A phenylalanine, with a tyrosine right beside it, marks one end of the site on this target, a DUF6973 domain-containing protein from Streptomyces. From that aromatic pair the site runs along a helical surface of leucine, alanine and valine toward a couple of lysines. The binder was a 63-residue miniprotein with three helices. All the structures and outcomes here are a model's predictions, and none has been checked by experiment.

Target sequence (possibly one domain of the full protein): MWHEAVACAKYFYVCLDVAADSVWAAKQAKKTYSNSNKQNAYRHRIWQAIMTWHFGSKIAKAFGDAHEKKHKKSKKKSQREDSRVDFINNKVGRSIGSKITAWTMWGAKDAACKRCKKALKNGKLAMRR

Starting binder: MDLLDFLERFAEEILEKGREARRRSGGDDEATLRLFLSSMSPDERRRFERFMSLVEDLMDDDQ

Predicted starting complex, target first:
Amino acid sequence: MWHEAVACAKYFYVCLDVAADSVWAAKQAKKTYSNSNKQNAYRHRIWQAIMTWHFGSKIAKAFGDAHEKKHKKSKKKSQREDSRVDFINNKVGRSIGSKITAWTMWGAKDAACKRCKKALKNGKLAMRR
Amino acid sequence: MDLLDFLERFAEEILEKGREARRRSGGDDEATLRLFLSSMSPDERRRFERFMSLVEDLMDDDQ
């Protein structure tokens, strides 16, 4: 935990942008879906997509994996299943984000939202059972 | 609800401060962090720390 705070301080601009992207993703998902399972799937997808476009898939994967590993080792089955679903959604989000060719953050966010919504309609987004 | 709107506005402010610090430092990460922190009052720093904690909780809760 302390070492993660020091790493964040050393790569400061990544942490600020990651935090801003997290808030953005949460707000967009709430605007787009009323269903909590769809919100969760969409939030993780667009979050990972924008981070991949912005920083590359390695950094996006590192933040996604660190978050989900916390729940993967939980003794509660529901938390382990949530983590498994989130890993799947994060992976699809990174795939979508790697194909975004926008020149601006606004354009990238727009593309991430549209493509992740299309993927949800096509059943490519995992949802909690 | 009001929390996400608040966090969004605060994130925009924090990003602007970060960009300003990066411009002044010439891009050096350590200098950028120092300039960023020095630009904030004690109250602003307390709110920034709370913001980072709440953002981490957003990812944990999966809303």
């Amino acid at each position: 935990m302390w070492h993660e705070a020091v790493a964040c301080a050393k790569y400061f601009y990544v942490c600020l942008d990651v935090a801003a992207d997290s808030v953005w993703a949460a707000k967009q998902a709430k605007k787009t879906y009323s269903n909590s399972n769809k919100q969760n799937a969409y939030r993780h997808r667009i979050w990972q997509a924008i981070m991949t476009w912005h920083f590359g898939s390695k950094i996006a994967k590192a933040f996604g994996d660190a978050h989900e590993k916390k729940h993967k080792k939980s003794k509660k089955k529901s938390q382990r299943e949530d983590s498994r679903v989130d890993f799947i959604n994060n992976k699809v989000g990174r795939s979508i984000g790697s194909k975004i060719t926008a020149w601006t953050m606004w354009g990238a966010k727009d593309a991430a939202c549209k493509r992740c919504k299309k993927a949800l309609k096509n059943g490519k987004l995992a949802m909690r059972r | 609800m009001d929390l996400l709107d608040f966090l969004e506005r605060f994130a925009e402010e924090i990003l602007e401060k970060g960009r300003e610090a990066r411009r002044r430092s010439g891009g050096d990460d350590e200098a950028t962090l120092r300039l960023f922190l020095s630009s904030m009052s004690p109250d602003e720093r307390r709110r920034f720390e709370r913001f980072m904690s709440l953002v981490e909780d957003l990812m944990d809760d999966d809303q």

In the starting model, the binder's first helix lay along target residues L16 to K30, with its D5 and E8 forming salt bridges to target K27. The second helix covered the target's F12 and Y13. The third crossed target L16, A19 and V23 and reached W47 and H67, ending in an acidic tail. Each step made one edit to the best design so far and was compared with that design.

The first step, Q63→N, left predicted binding about the same. At the tip of the binder's tail, the glutamine had only grazed target Q39 and R43, and the shorter asparagine found no lasting partner. There was apparently little to lose here, and the starting design stayed in place.

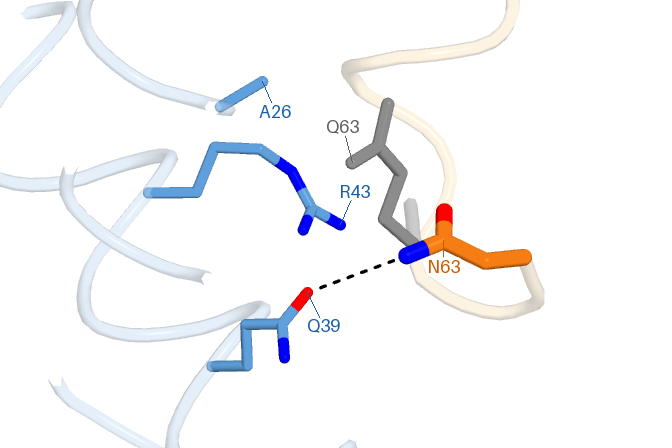
Q63→N near target A26, Q39 and R43, with the old side chain in gray, the new one in orange and target residues in blue. These views use one predicted model apiece and draw its polar contacts as dashes; the discussion ignores those that don't recur across predictions.

L7→I, in the first helix, ranked worse. The leucine had rested on target V23, whereas the isoleucine met target A19, with the binder in a different pose. The two side chains are equally large and greasy, but isoleucine branches right next to the backbone. That shape may have fitted less well against V23, although the altered pose makes a local cause hard to pin down.

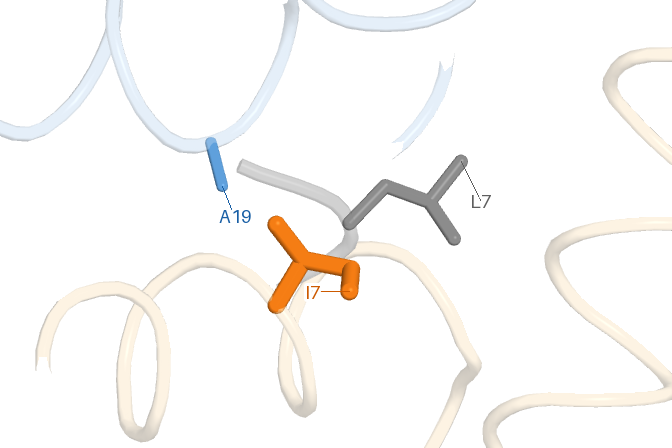
L7→I beside target A19, with the old binder laid onto the new pose.

With F48→A in the third helix, the design was far less likely to bind, by the model. The phenylalanine had packed against target L16, as had binder I14, L15 and F36. With alanine there, the model could not place the binder with confidence. Cutting the ring down to a methyl group probably left a hole in this hydrophobic cluster, and may also have loosened the binder's own core.

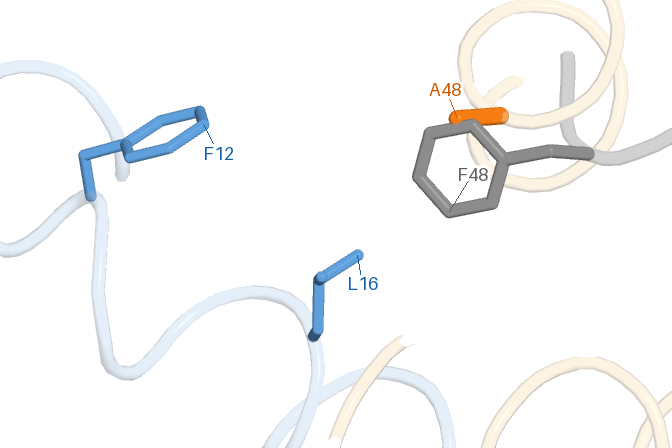
F48→A, shown with target F12 and L16.

Predicted affinity rose with L33→M. Both residues packed on target F12 from the second helix, so the partner was unchanged. Nearby, however, binder D29 gained a contact with F12 and a hydrogen bond to the backbone of target Y13. Methionine is unbranched and flexible, and its sulfur sits well against aromatic rings, so it may have let this end of the binder settle more snugly. The edit was carried forward.

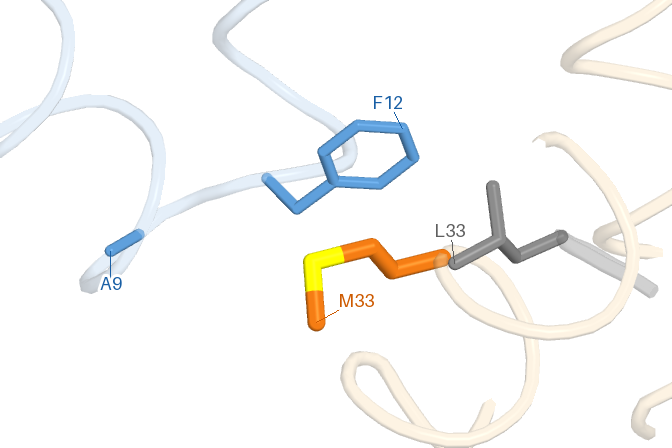
L33→M next to target A9 and F12.

D62→L, in the tail, was predicted to impair binding severely. The aspartate had been close to target D82, a like-charge pairing that might have seemed worth removing. The leucine instead packed on target K58, I59 and A62, with a backbone hydrogen bond to K58, and the binder adopted a different pose. A greasy residue on a loose tail may have favored a competing arrangement. Whatever the cause, the new contacts did not amount to a better complex.

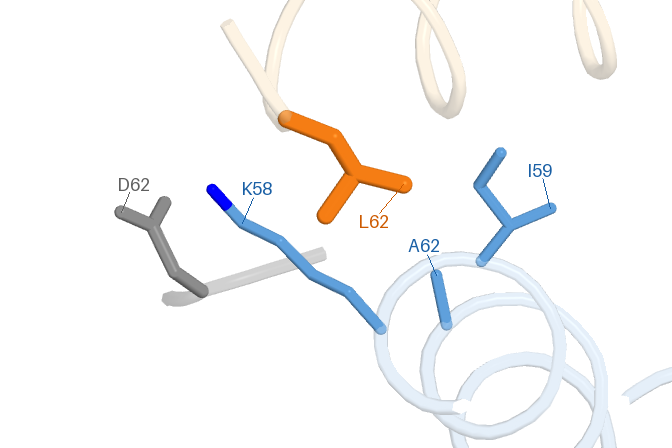
D62→L with target K58, I59 and A62, the old binder laid onto the new pose.

The next step, F48→L, ranked worse. Leucine kept the position hydrophobic but did not hold the phenylalanine's contact with target L16. Elsewhere, binder D29 lost its packing on target F12 and its hydrogen bond to the Y13 backbone, and binder E56 came off target E4. Taken with the alanine result, this suggests that position 48 needed the reach and bulk of the ring.

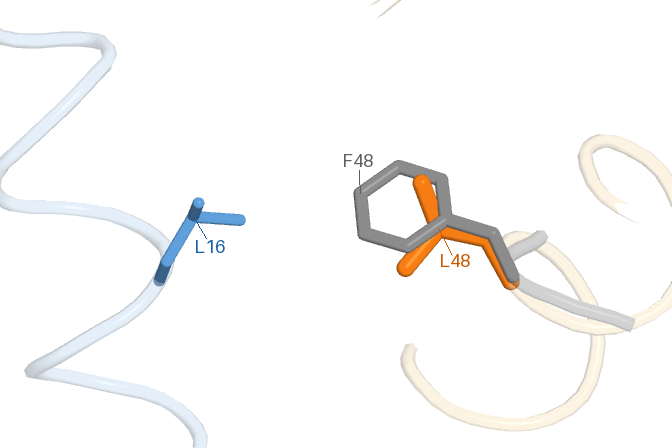
F48→L beside target L16.

E56→M was predicted to weaken binding. In the best design so far, this third-helix glutamate lay against the target's M1 and E4 and hydrogen-bonded to the backbone of that M1. Methionine removed the like-charge pairing with E4 and still touched that residue, but it gave up the hydrogen bond. Binder D29 also lost its contact with target F12 and its bond to Y13. The glutamate's polar interaction may have been worth more than the repulsion cost.

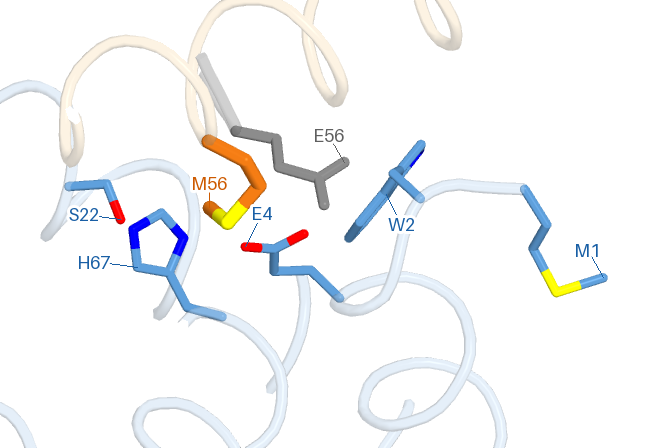
E56→M among target M1, W2, E4, S22 and H67.

Predicted affinity fell with E56→Y. The tyrosine packed on target W2, E4, V18 and W47, and its backbone hydrogen-bonded to target H67, which looks like a richer interface. Like methionine, though, it lacked the glutamate's bond to the backbone of target M1. Both results fit a preference for a carboxylate at this edge of the site over added hydrophobic surface, so E56 stayed.

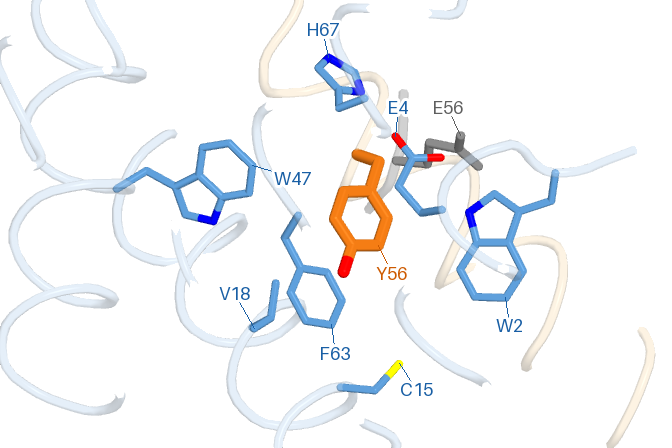
E56→Y with target W2, E4, C15, V18, W47, F63 and H67.

F51→Y, also in the third helix, made the design more likely to bind, by the model. The phenylalanine had touched target A19 and V23, while the tyrosine kept only A19, and no hydrogen bond to the target appeared for its hydroxyl. The contacts do not explain the gain. The tyrosine joined M33 in the best design so far.

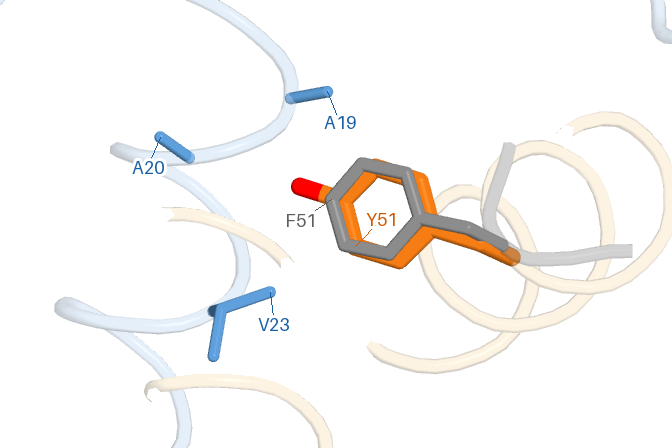
F51→Y over target A19, A20 and V23.

L58→M ranked worse. Near the end of the third helix, the leucine had packed on target V23 and A26 while its backbone hydrogen-bonded to target R43. Methionine kept that packing and added target S22, but the hydrogen bond disappeared. Its neighbor, binder M59, lost its packing on R43 and a backbone hydrogen bond to target H44. Binder D29 also lost its bond to target Y13, and binder D62 came close to the like-charged target D82. Leucine's branched shape probably seated the end of the helix better.

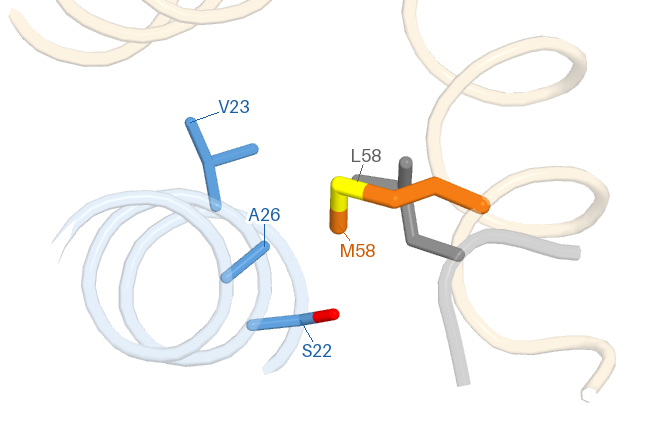
L58→M against target S22, V23 and A26.

Predicted affinity dropped sharply with D29→L in the second helix. The aspartate had packed on target F12 and Y13 and hydrogen-bonded to the backbone of both. Leucine is similar in shape and preserved the packing, but its side chain cannot accept hydrogen bonds, so it likely covered backbone groups without satisfying them. At the other end of the site, binder M59 lost its hold on target R43 and H44 and gained a backbone hydrogen bond to target H67.

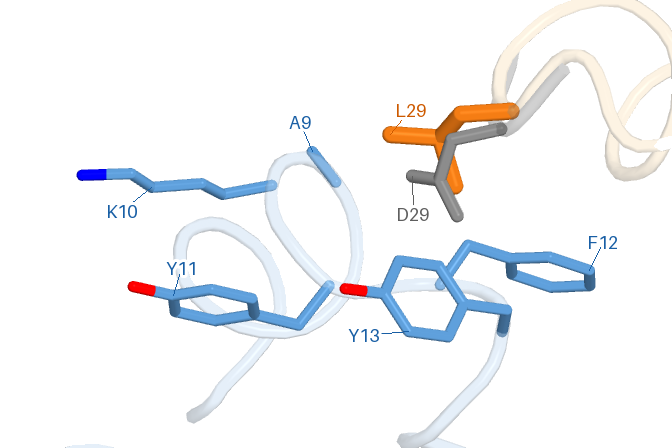
D29→L alongside target A9, K10, Y11, F12 and Y13.

A11→V, in the middle of the first helix, was predicted to impair binding. The alanine had sat against target A20, and valine touched target A19 and V23 as well. Meanwhile, binder D2 lost a salt bridge to target K30, binder L4 lost contact with the same lysine, and binder E8 no longer packed on target K27. Alanine facing alanine lets helices approach closely, and the extra bulk may have levered the start of this helix away.

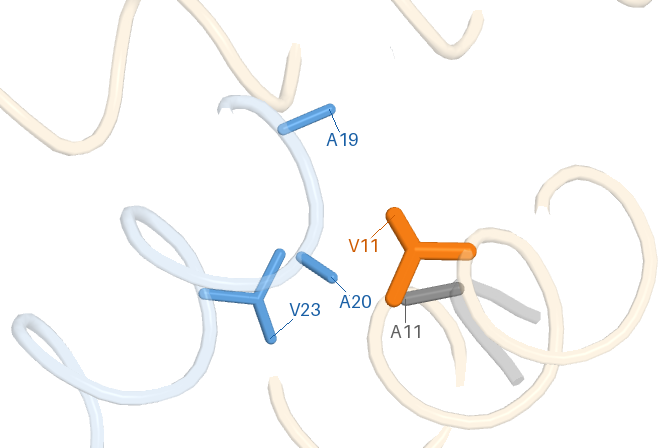
A11→V facing target A19, A20 and V23.

After Y51→D the design ranked far worse. The tyrosine had covered target A19, and with aspartate the model found no reliable placement for the binder. A short, charged side chain is a poor match for this nonpolar patch, where it would have to shed water with little in return. Both phenylalanine and tyrosine had supported a defined pose, which suggests that the position wanted a ring.

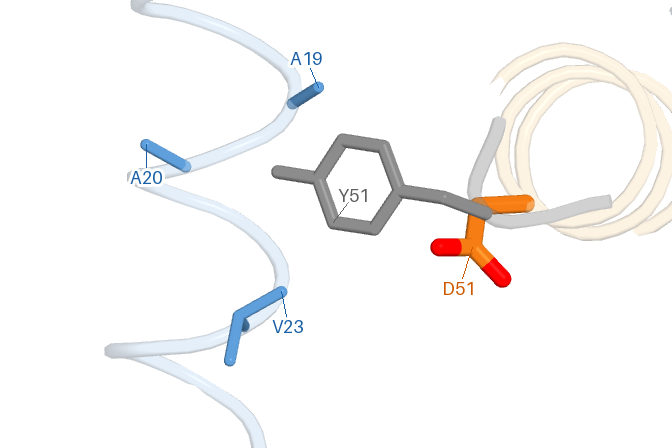
Y51→D near target A19, A20 and V23, with the variant laid onto the earlier design's pose.

V55→A was predicted to strengthen binding. The alanine kept the valine's contact with target A19, and its backbone gained a hydrogen bond to target S22. Binder R22 also came to rest on target Y13. There were losses too, as binder D2 and L4 let go of target K30 and binder D29 lost its bond to the Y13 backbone. A smaller side chain plausibly let the third helix lie closer, and alanine also favors helices more than valine does. This became the best design so far.

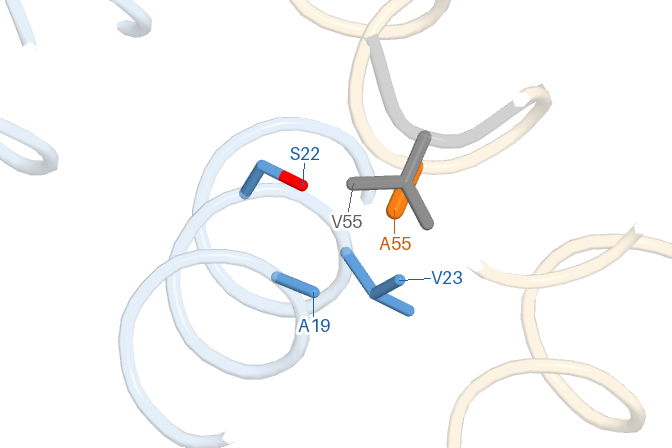
V55→A by target A19, S22 and V23.

E8→K, in the first helix, left the design much less likely to bind, by the model. The glutamate had lain against target K27 and formed a salt bridge with it. The lysine variant had no dependable pose, probably because the edit both removed that attraction and set one positive charge opposite another.

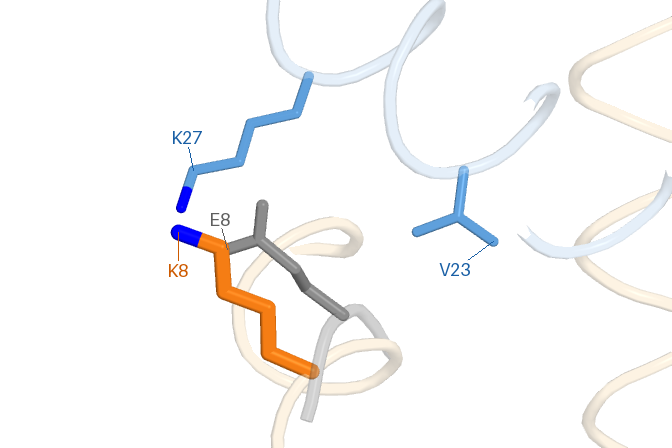
E8→K near target V23 and K27, with the variant laid onto the earlier design's pose.

Q63→K made no real difference to predicted affinity. Neither the glutamine nor the lysine held a steady contact with the target. As with asparagine earlier, the tip of the tail seemed indifferent to the change, and the glutamine was kept.

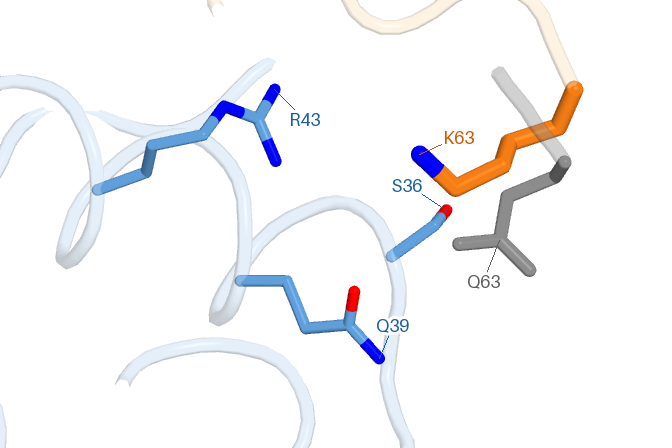
Q63→K in the vicinity of target S36, Q39 and R43.

L4→A was predicted to weaken binding greatly. Near the start of the first helix, the leucine had packed on target A26 and K27, and without it the model no longer settled on a convincing complex. Lysine has a long hydrocarbon stem beneath its charge, and leucine could plausibly cover that stem and the neighboring alanine where a methyl group could not.

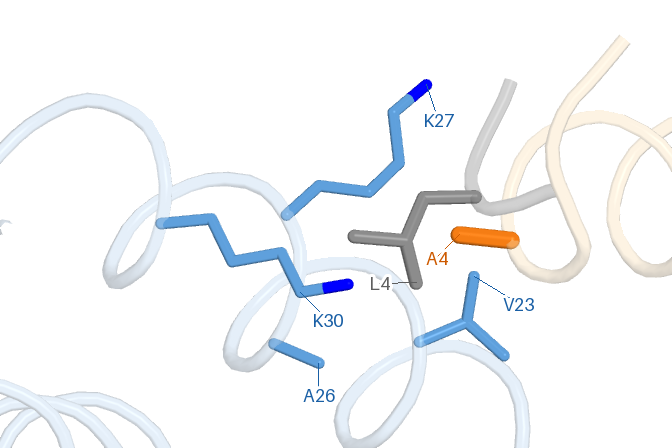
L4→A with target V23, A26, K27 and K30.

The best design overall carried L33→M, F51→Y and V55→A. It ranked far better than the starting binder, and its interface was predicted with confidence.

Final binder: MDLLDFLERFAEEILEKGREARRRSGGDDEATMRLFLSSMSPDERRRFERYMSLAEDLMDDDQ

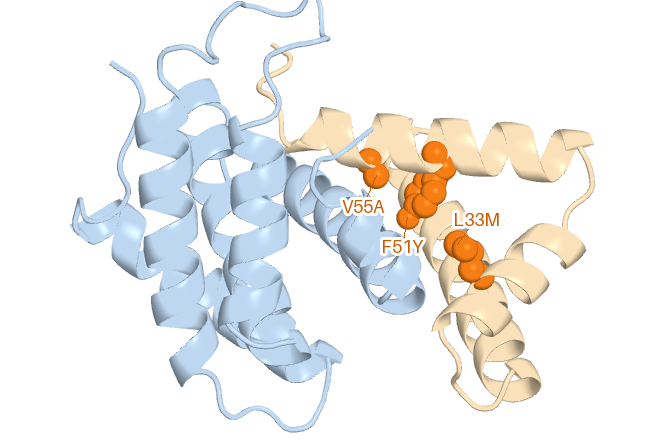
The whole final complex, with the target in pale blue, the binder in pale orange and the side chains that differ from the start as orange spheres.

For this target, the predictions favor a closely fitted hydrophobic center. On the binder, that means a large ring at 48 against target L16, an aromatic at 51 over target A19, with tyrosine preferred, and alanine at 11 and 55, where the helices come close. Leucines at 4, 7 and 58 suit the patch formed by target V23, A26 and K27, and methionine at 33 suits target F12. In the final model, binder M59 also spread across target S22, R43, H44, W47 and H67, although no edit probed it.

Around that center, the model prefers acidic side chains: E8 opposite target K27, D29 near the target's aromatic pair, and E56 by the target's N-terminus. The last two changed partners along the way, ending with D29 on target K10 and E56 on target W2 and H67, so their exact bonds are less certain. Position 63 tolerated each polar residue tried. The changes to avoid, by these predictions, are shrinking the binder's L4 or F48, adding bulk at 11, putting an acid at 51 or a positive charge at 8, and trading the acids at 29, 56 or 62 for hydrophobic residues, even when the swap appears to add contacts.